The target is an immunity protein 35 domain-containing protein from Flavobacteriales, and the sequence used here may be a single domain of it. The site lies mostly on its strands, with neighbouring loops and part of a helix also involved. The binder is a nanobody (VHH).

Target sequence: MNLTEKEAIELGLKIMKDISFLFDESDNIIAVYTDKSETKVISNNSWLVGFPYGKEDYGRNVGANLIIDDELKKGIDISFRNGSITLGYDEEKDKYFVAKKFP

Starting nanobody: EVQLLESGGGEVQPGGSLRLSCAASGFTLDEYISSWYRQAPGKQREWVSHIGENGTAYYAESVKGRFTISRDNAKNTLYLQMSSLRAEDTAVYYCARFHITEFGIESVWGQGTLVTVKP

Co-folded model of the target and the binder:
């Protein structure tokens, strides 16, 4: 484990700001550490960071799931109700961007 | 209803041991990621440990080697065995359950149990 929970949340906040993804900043942001043996959606040990963004739309959590690769210390993609985003990273600007969007 | 109820907190001397329990009702623990968190007075809540659906355990670096998370599926109970306790381990300890969805991470939390490590 290379990132702490606090570092994973801080990186997640930076990523969401870099790509201008709106979420509810007033609520708790949850980060869960997991590996590829627990789920098929990751290829490496990762922090999964949940960002709530749908205010009370369904009476349950409505948000985005950000995957941060723990070994690379980089955001990989974001899954949400109506699609997904594959992240790119510009090392010279230290800035994430949307590389692909589904749909 | 879905509930988590922590117990086992108390006062202990430095170097001592405690075992925290978290009894789950309304759901089966082994179908979810189960976690321990803690919050010291005036500080943000921090992650301590969790155990995945497949039984793989993960620990924060500050507790690795001193704390052991485990799950008894027959009793539907999560445990945290704490040893070599230190003053910085003083906190309210919370049990939590997580379900990873396409729409985020769903969570259920207990009310917490206080652990005090006396000087």
């Amino acid at each position: 484990m290379n990132l702490t929970e606090k570092e994973a949340i801080e990186l997640g906040l930076k990523i969401m700001k870099d790509i201008s993804f709106l979420f509810d900043e007033s609520d708790n942001i949850i980060a869960v550490y997991t590996d590829k043996s627990e789920t098929k959606v990751i290829s490496n040990n990762s922090w999964l960071v949940g960002f709530p963004y749908g205010k009370e739309d369904y009476g349950r959590n409505v948000g985005a799931n950000l995957i941060i690769d723990d070994e690379l210390k980089k955001g990989i993609d974001i899954s949400f109700r109506n699609g997904s985003i594959t992240l790119g990273y510009d090392e010279e600007k230290d800035k994430y961007f949307v590389a692909k969007k589904f749909p | 209803e879905v509930q988590l109820l922590e117990s086992g907190g108390g006062e202990v001397q430095p170097g001592g041991s405690l075992r925290l329990s978290c009894a789950a009702s309304g759901f089966t623990l082994d179908e979810y990621i189960s976690s321990w968190y803690r919050q010291a007075p005036g500080k943000q809540r921090e992650w301590v440990s969790h155990i995945g659906e497949n039984g793989t355990a993960y620990y924060a670096e500050s507790v690795k080697g001193r704390f052991t998370i485990s799950r008894d599926n027959a009793k539907n109970t999560l445990y945290l065995q704490m040893s070599s306790l230190r003053a910085e381990d003083t906190a309210v300890y919370y049990c939590a359950r997580f379900h990873i969805t396409e729409f985020g991470i769903e969570s259920v939390w207990g009310q917490g149990t206080l652990v005090t490590v006396k000087p």

Residues are numbered sequentially along each chain, not by an antibody scheme. All structures and effects come from computation, and none has been measured in an experiment. Each variant makes one swap in the parent sequence, meaning the best design up to that point.

I105R changes a CDR3 isoleucine that rests against the target's Ile30, Leu48 and Gly50. Predicted binding is essentially unchanged, and the parent keeps Ile105. The arginine hydrogen-bonds to the backbone of target Ile30 and Leu48, pairs its own backbone with that of Gly63 and leans on Asn65. Nearby, binder Ser107 gains hydrogen bonding to target Asn61, while binder Thr101 loses its backbone bond to target Asn65. The new polar contacts seem roughly to repay what is lost.

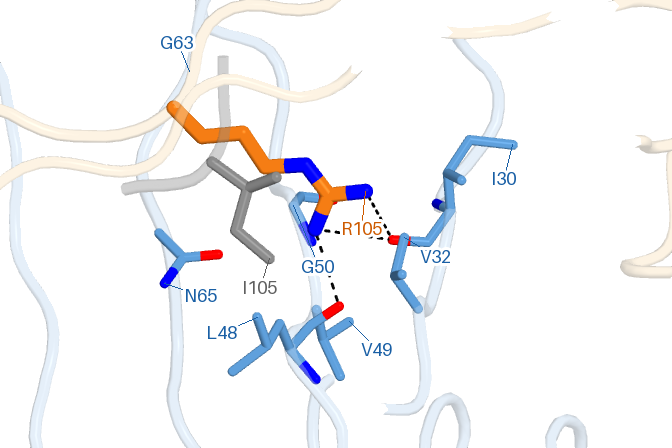
I105R near target Ile30, Leu48 and Gly63, with the old binder laid onto the new pose, the old side chain in gray, the new one in orange and target residues in blue. These views use one predicted model apiece and draw its polar contacts as dashes; the text counts only contacts that most of the models share.

Y58F removes the hydroxyl from a CDR2 tyrosine that lies against target Tyr33 and hydrogen-bonds to Asp35. The swap is expected to hurt badly. The complex cannot be modelled with confidence, so the new contacts are unknown. Because the ring is retained, the likely inference is that a polar group matters here.

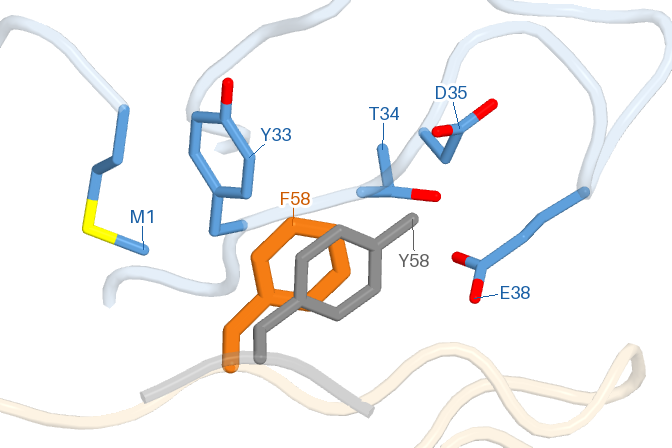
Y58F beside target Tyr33, Asp35 and Glu38.

S107Q lengthens a CDR3 serine that has no lasting contact with the target. Predicted binding is improved, and this variant becomes the parent sequence. Gln107 hydrogen-bonds to the backbone of target Asn28 and packs against Ile30. Its extra reach probably brings an amide to a surface that serine is too short to use. That appears to outweigh losses elsewhere, between binder Trp47 and target Glu5, binder Phe98 and target Val32, and binder Ile105 and target Leu48.

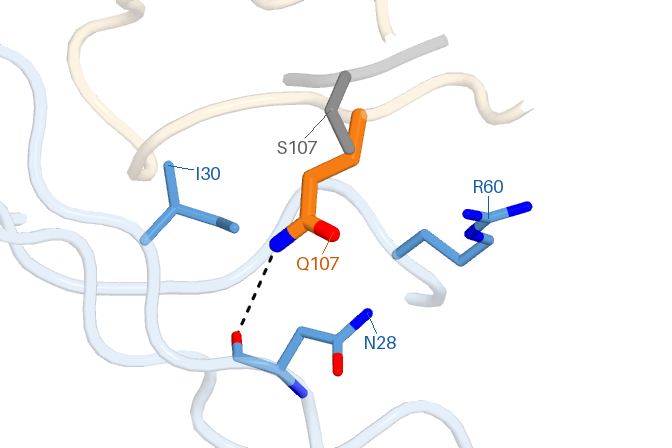
S107Q with target Asn28, Ile30 and Arg60.

F103W enlarges a CDR3 residue that sits against target Arg81 and shares a backbone hydrogen bond with Gly63. It makes little difference to predicted binding and is not carried forward. The tryptophan preserves those contacts and also touches target Arg60. Phenylalanine may already supply as much ring surface as this spot can use.

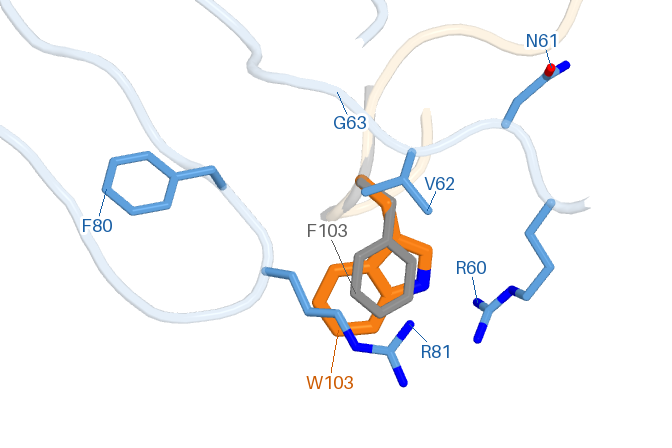
F103W with target Arg60, Gly63 and Arg81.

In I100Y, an aromatic ring replaces the CDR3 isoleucine that contacts target Leu48. Predicted binding is sharply reduced, so Ile100 stays. No reliable pose emerges to show why. One possibility is that a compact aliphatic side chain fits against the leucine, whereas a long, rigid ring with a polar tip cannot.

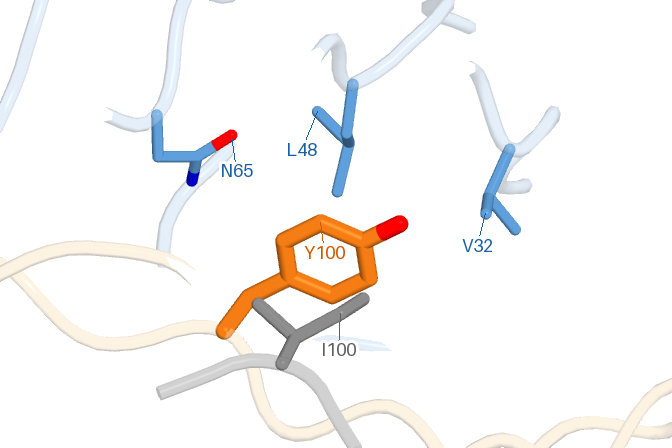
I100Y near target Val32, Leu48 and Asn65.

E106S shortens a CDR3 glutamate and removes its charge. In the starting design Glu106 forms a salt bridge with target Arg60, but in the current parent it touches and hydrogen-bonds to target Asn61. The swap is expected to help, and it joins S107Q in the parent sequence. Ser106 makes no consistent contact with the target, so the contacts do not explain the gain. Perhaps holding a carboxylate at the interface costs more in lost hydration than its bond returns.

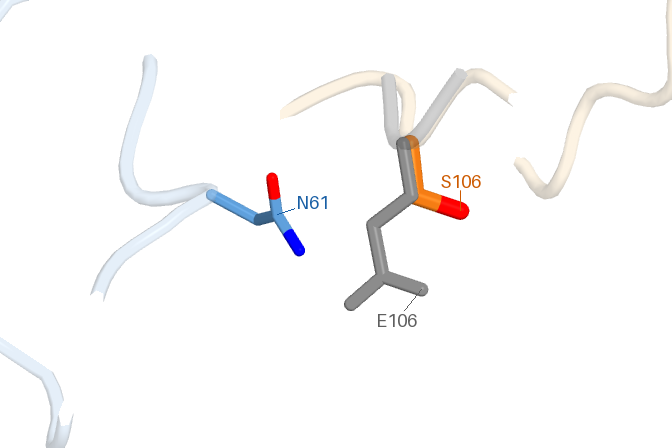
E106S next to target Asn61.

Y58H puts a smaller ring in place of the CDR2 tyrosine, which in this parent packs against target Tyr33 and hydrogen-bonds to Glu38 and the backbone of Asp35. Predicted binding holds about level, and Tyr58 is retained. Histidine gives up the Asp35 bond but still engages Tyr33 and Glu38. Taken with Y58F, this suggests that the position needs a ring that can also form a hydrogen bond.

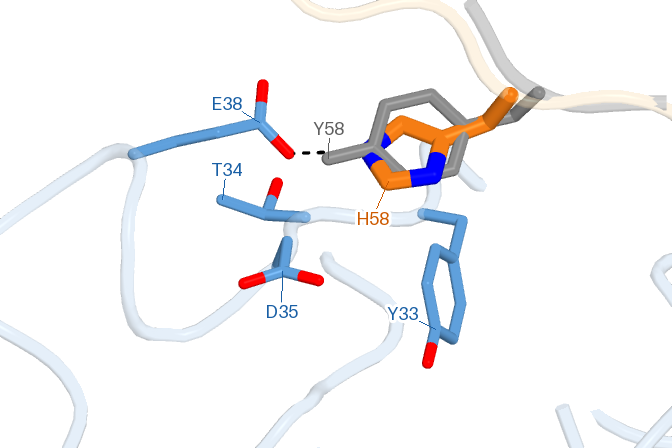
Y58H among target Tyr33, Asp35 and Glu38.

N54S trims a CDR2 asparagine that lies against target Glu38. The swap is expected neither to help nor to hurt, and the parent is unaltered. Serine forms a hydrogen bond with the same glutamate. This looks like an even exchange, plausibly because water competes well for such a bond.

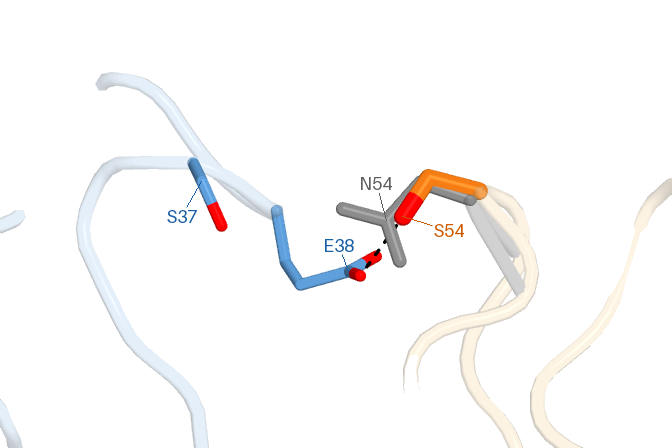
N54S with target Ser37 and Glu38.

G104L adds a side chain to a CDR3 glycine that only grazes target Gly63, Ala64 and Asn65. Predicted binding is reduced, and the glycine is kept. The nanobody shifts on the target, with Leu104 meeting target Gly50, Phe51 and Gly63, and binder Ile100 and Phe103 finding new packing. However, the backbone hydrogen bonds from binder Thr101 to target Asn65 and from binder Phe103 to target Gly63 disappear. Glycine probably lets the loop lie close enough to the strand to make them.

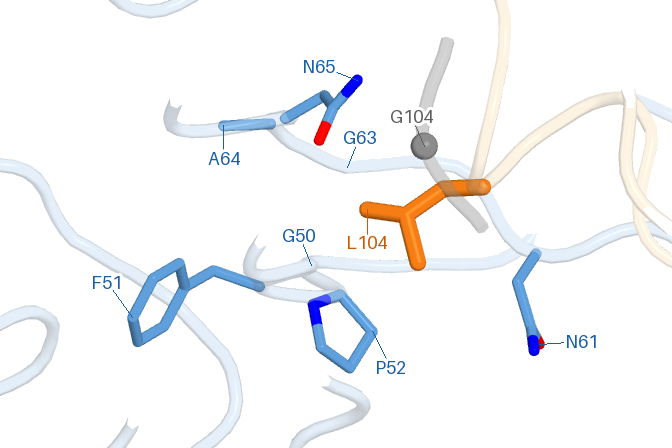
G104L with target Gly50, Phe51, Gly63 and Asn65.

I105Y places a large ring where the CDR3 isoleucine contacts target Ile30, Leu48 and Gly50. This swap is expected to hurt and is left out. The tyrosine stays on Gly50 but leaves Ile30 and Leu48 for target Val62, Gly63 and Ala64, and its backbone pairs with Gly63. Binder Thr101 and Phe103 lose their backbone bonds, and binder Gln107 trades its bond to the backbone of target Asn28 for one to Asn61. The ring seems to be accommodated only by rearranging how CDR3 meets the strand.

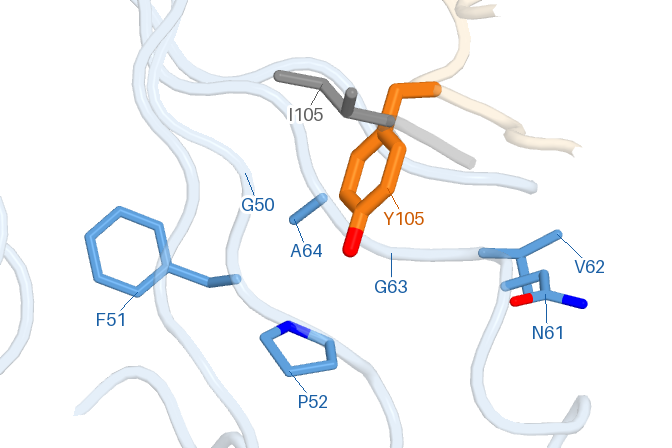
I105Y alongside target Gly50, Val62, Gly63 and Ala64.

Q107Y replaces the CDR3 glutamine that hydrogen-bonds to the backbone and side chain of target Asn28 and rests on Ile30. A large drop in predicted binding follows, and Gln107 remains. The modelled placement is too uncertain for contacts to be read. Since serine also ranks below glutamine, the position may need both reach and a flexible polar end, which a stiff ring does not offer.

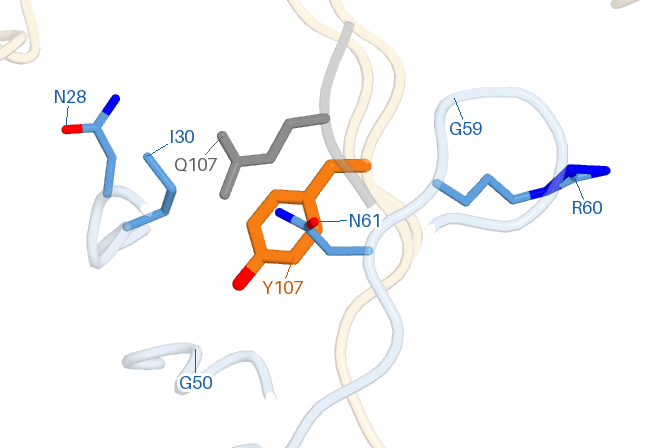
Q107Y near target Asn28, Ile30, Arg60 and Asn61.

H50I changes a CDR2 histidine that packs against target Val32 and Tyr33 and hydrogen-bonds to the Tyr33 backbone. Predicted binding is greatly reduced, so the parent keeps His50. Isoleucine only brushes these residues, and its side chain cannot make the bond. Binder Tyr58, Ile105 and Gln107 also lose contacts, and binder Glu53 comes close to the like charge of target Glu38. The histidine probably helps seat the whole nanobody by fastening it to this strand.

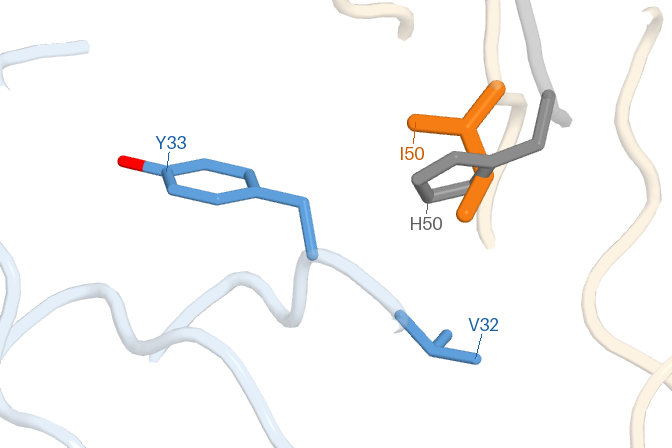
H50I with target Val32 and Tyr33.

N54G removes the CDR2 side chain that rests on target Glu38. There is no appreciable change in predicted binding, and Asn54 stays. Glycine makes only faint contact with the glutamate. As serine is tolerated too, the side chain here appears to contribute little.

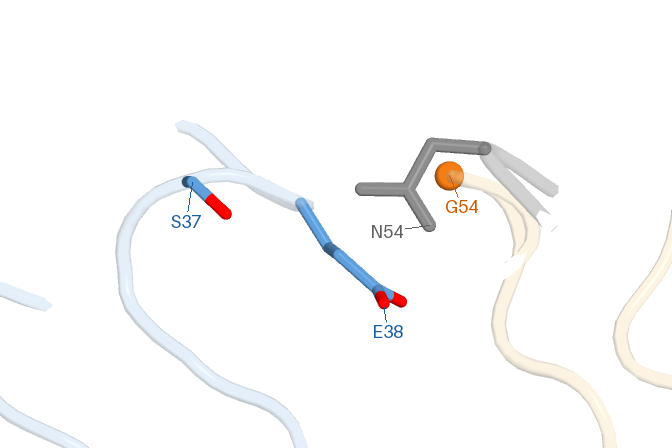
N54G beside target Ser37 and Glu38.

I105L keeps the size but moves the branch point of the CDR3 side chain that touches target Ile30, Leu48 and Gly50. Predicted binding is reduced, and the swap is set aside. In a shifted pose, leucine contacts target Gly50 and Asn65 and pairs its backbone with Gly63, while binder Thr101 and Phe103 lose their backbone bonds. Shape seems to count for more than hydrophobicity alone. Of the replacements at this position, arginine still reaches target Ile30 and Leu48 and spares the Phe103 bond, whereas leucine and tyrosine do neither.

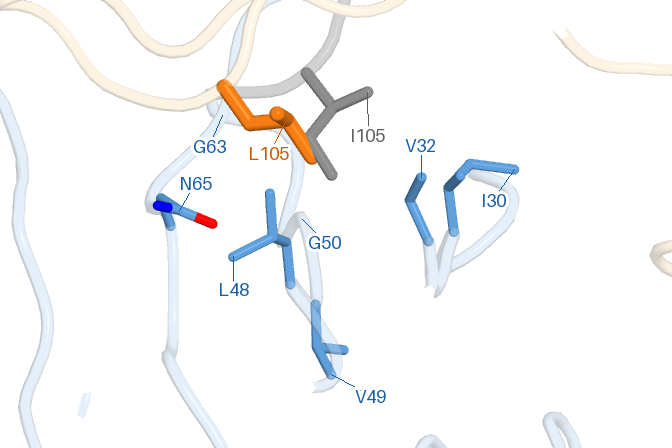
I105L among target Ile30, Leu48, Gly50, Gly63 and Asn65.

E102Q neutralizes a CDR3 glutamate in glancing contact with target Ser79, Phe80 and Arg81. Predicted binding is much the same, and the parent retains Glu102. The glutamine's backbone forms a hydrogen bond to target Ser79. Neither that bond nor the charge appears decisive, perhaps because the residue is at the margin of the interface.

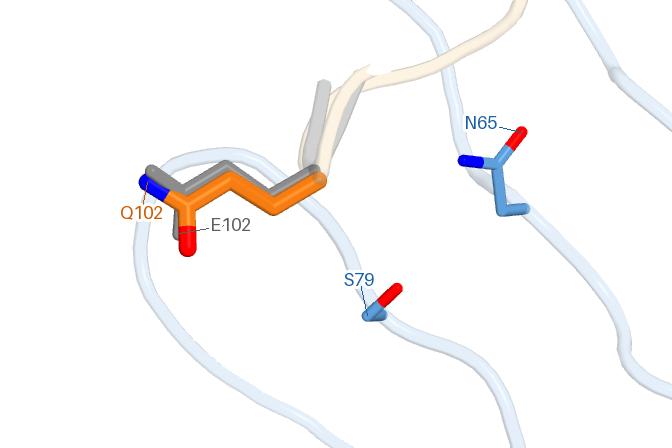
E102Q with target Asn65 and Ser79.

Y58I puts a branched aliphatic side chain where the CDR2 tyrosine meets target Tyr33 and bonds to Asp35 and Glu38. The swap is expected to hurt severely and is not adopted. The prediction yields no trustworthy arrangement of the two proteins. Still, the result fits the other variants here: tyrosine and histidine offer a ring with a polar group, phenylalanine only the ring, and isoleucine neither.

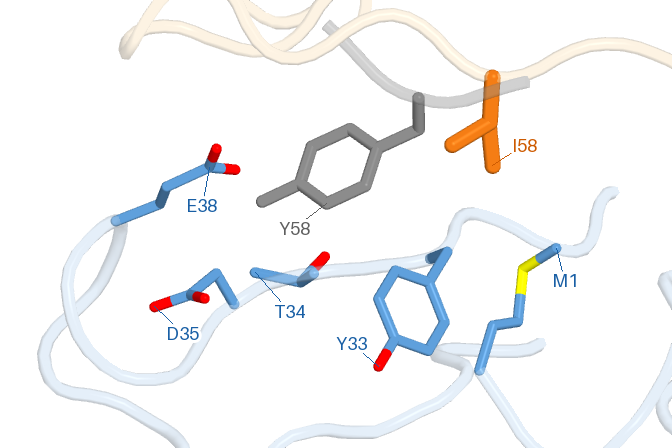
Y58I near target Met1, Tyr33, Asp35 and Glu38.

G52H adds a ring to a CDR2 glycine that scarcely reaches target Glu38. Predicted binding is improved, and the swap enters the parent sequence alongside E106S/S107Q. His52 hydrogen-bonds to the backbone of target Tyr33 and packs against Thr34, while binder Asn54 loses its contact with target Glu38. The new side chain probably fills unused space and reinforces the hold that binder His50 has on the same strand.

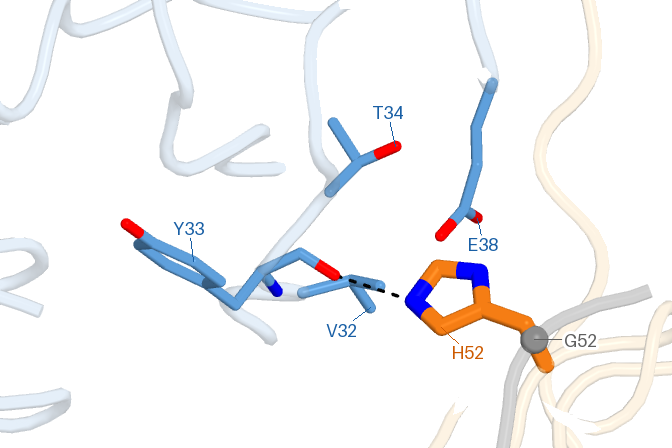
G52H with target Tyr33, Thr34 and Glu38.

F103H puts a smaller, more polar ring at the CDR3 position that lies on target Arg81 and pairs with the backbone of Gly63. Predicted binding is effectively unchanged, leaving Phe103 in place. Histidine reproduces the same contacts. Together with F103W, this suggests that the identity of the ring matters little as long as it covers the arginine and the backbone bond survives.

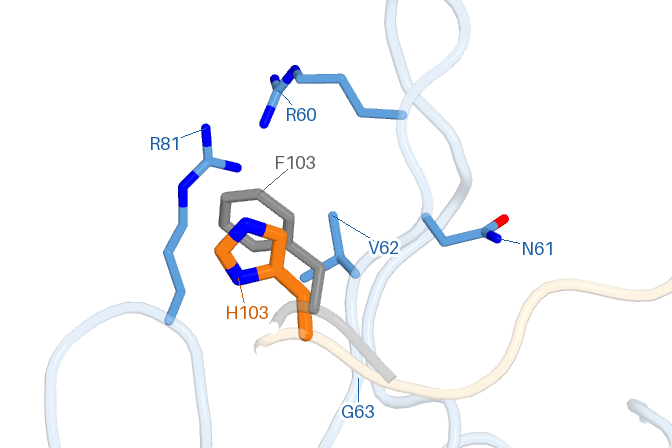
F103H beside target Gly63 and Arg81.

The best design overall is G52H/E106S/S107Q. Its predicted binding is much improved over the starting nanobody, and its interface is modelled with moderate confidence.

Final nanobody: EVQLLESGGGEVQPGGSLRLSCAASGFTLDEYISSWYRQAPGKQREWVSHIHENGTAYYAESVKGRFTISRDNAKNTLYLQMSSLRAEDTAVYYCARFHITEFGISQVWGQGTLVTVKP

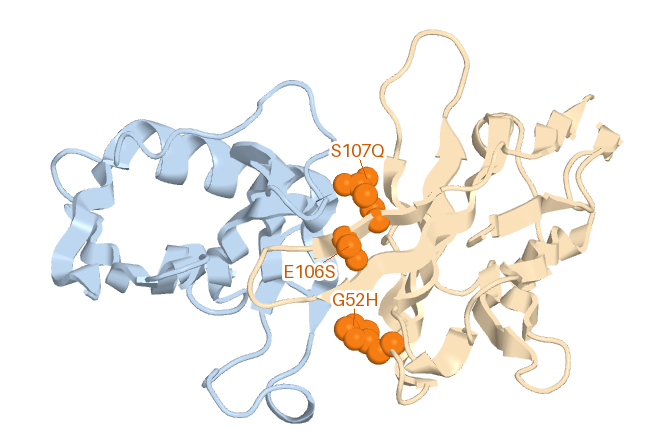
The whole final complex, with the target in pale blue, the binder in pale orange and the side chains of G52H/E106S/S107Q as orange spheres.

The predictions favor a binder that hydrogen-bonds to this target's backbone and packs closely around those bonds. In CDR2, that means histidines at positions 50 and 52, each bonding to the backbone of target Tyr33. Position 58 does best with a polar ring, tyrosine or histidine, although in the final model Tyr58 simply packs against target Met1 and Tyr33, so no particular bond is shown to be essential. Binder Ile33, Arg45, Trp47 and Phe98 also contact the target, but no variant tests them.

In CDR3, the predictions favor isoleucine at 100 against target Leu48, and glycine at 104, which likely allows the backbone of binder Thr101 and Phe103 to reach target Asn65 and Gly63. Isoleucine suits position 105, with arginine about equal. Serine is preferred to glutamate at 106, and glutamine at 107 supplies a flexible amide for target Asn28. Binder positions 54 and 102 tolerate the swaps tried, and 103 accepts each ring tested.

The changes to avoid are nonpolar replacements at binder positions 50 and 58, tyrosine at 100, 105 or 107, and leucine at 104 or 105. Where such swaps give a readable model, they cost hydrogen bonds to the target's backbone, and new packing elsewhere is not predicted to make up the loss.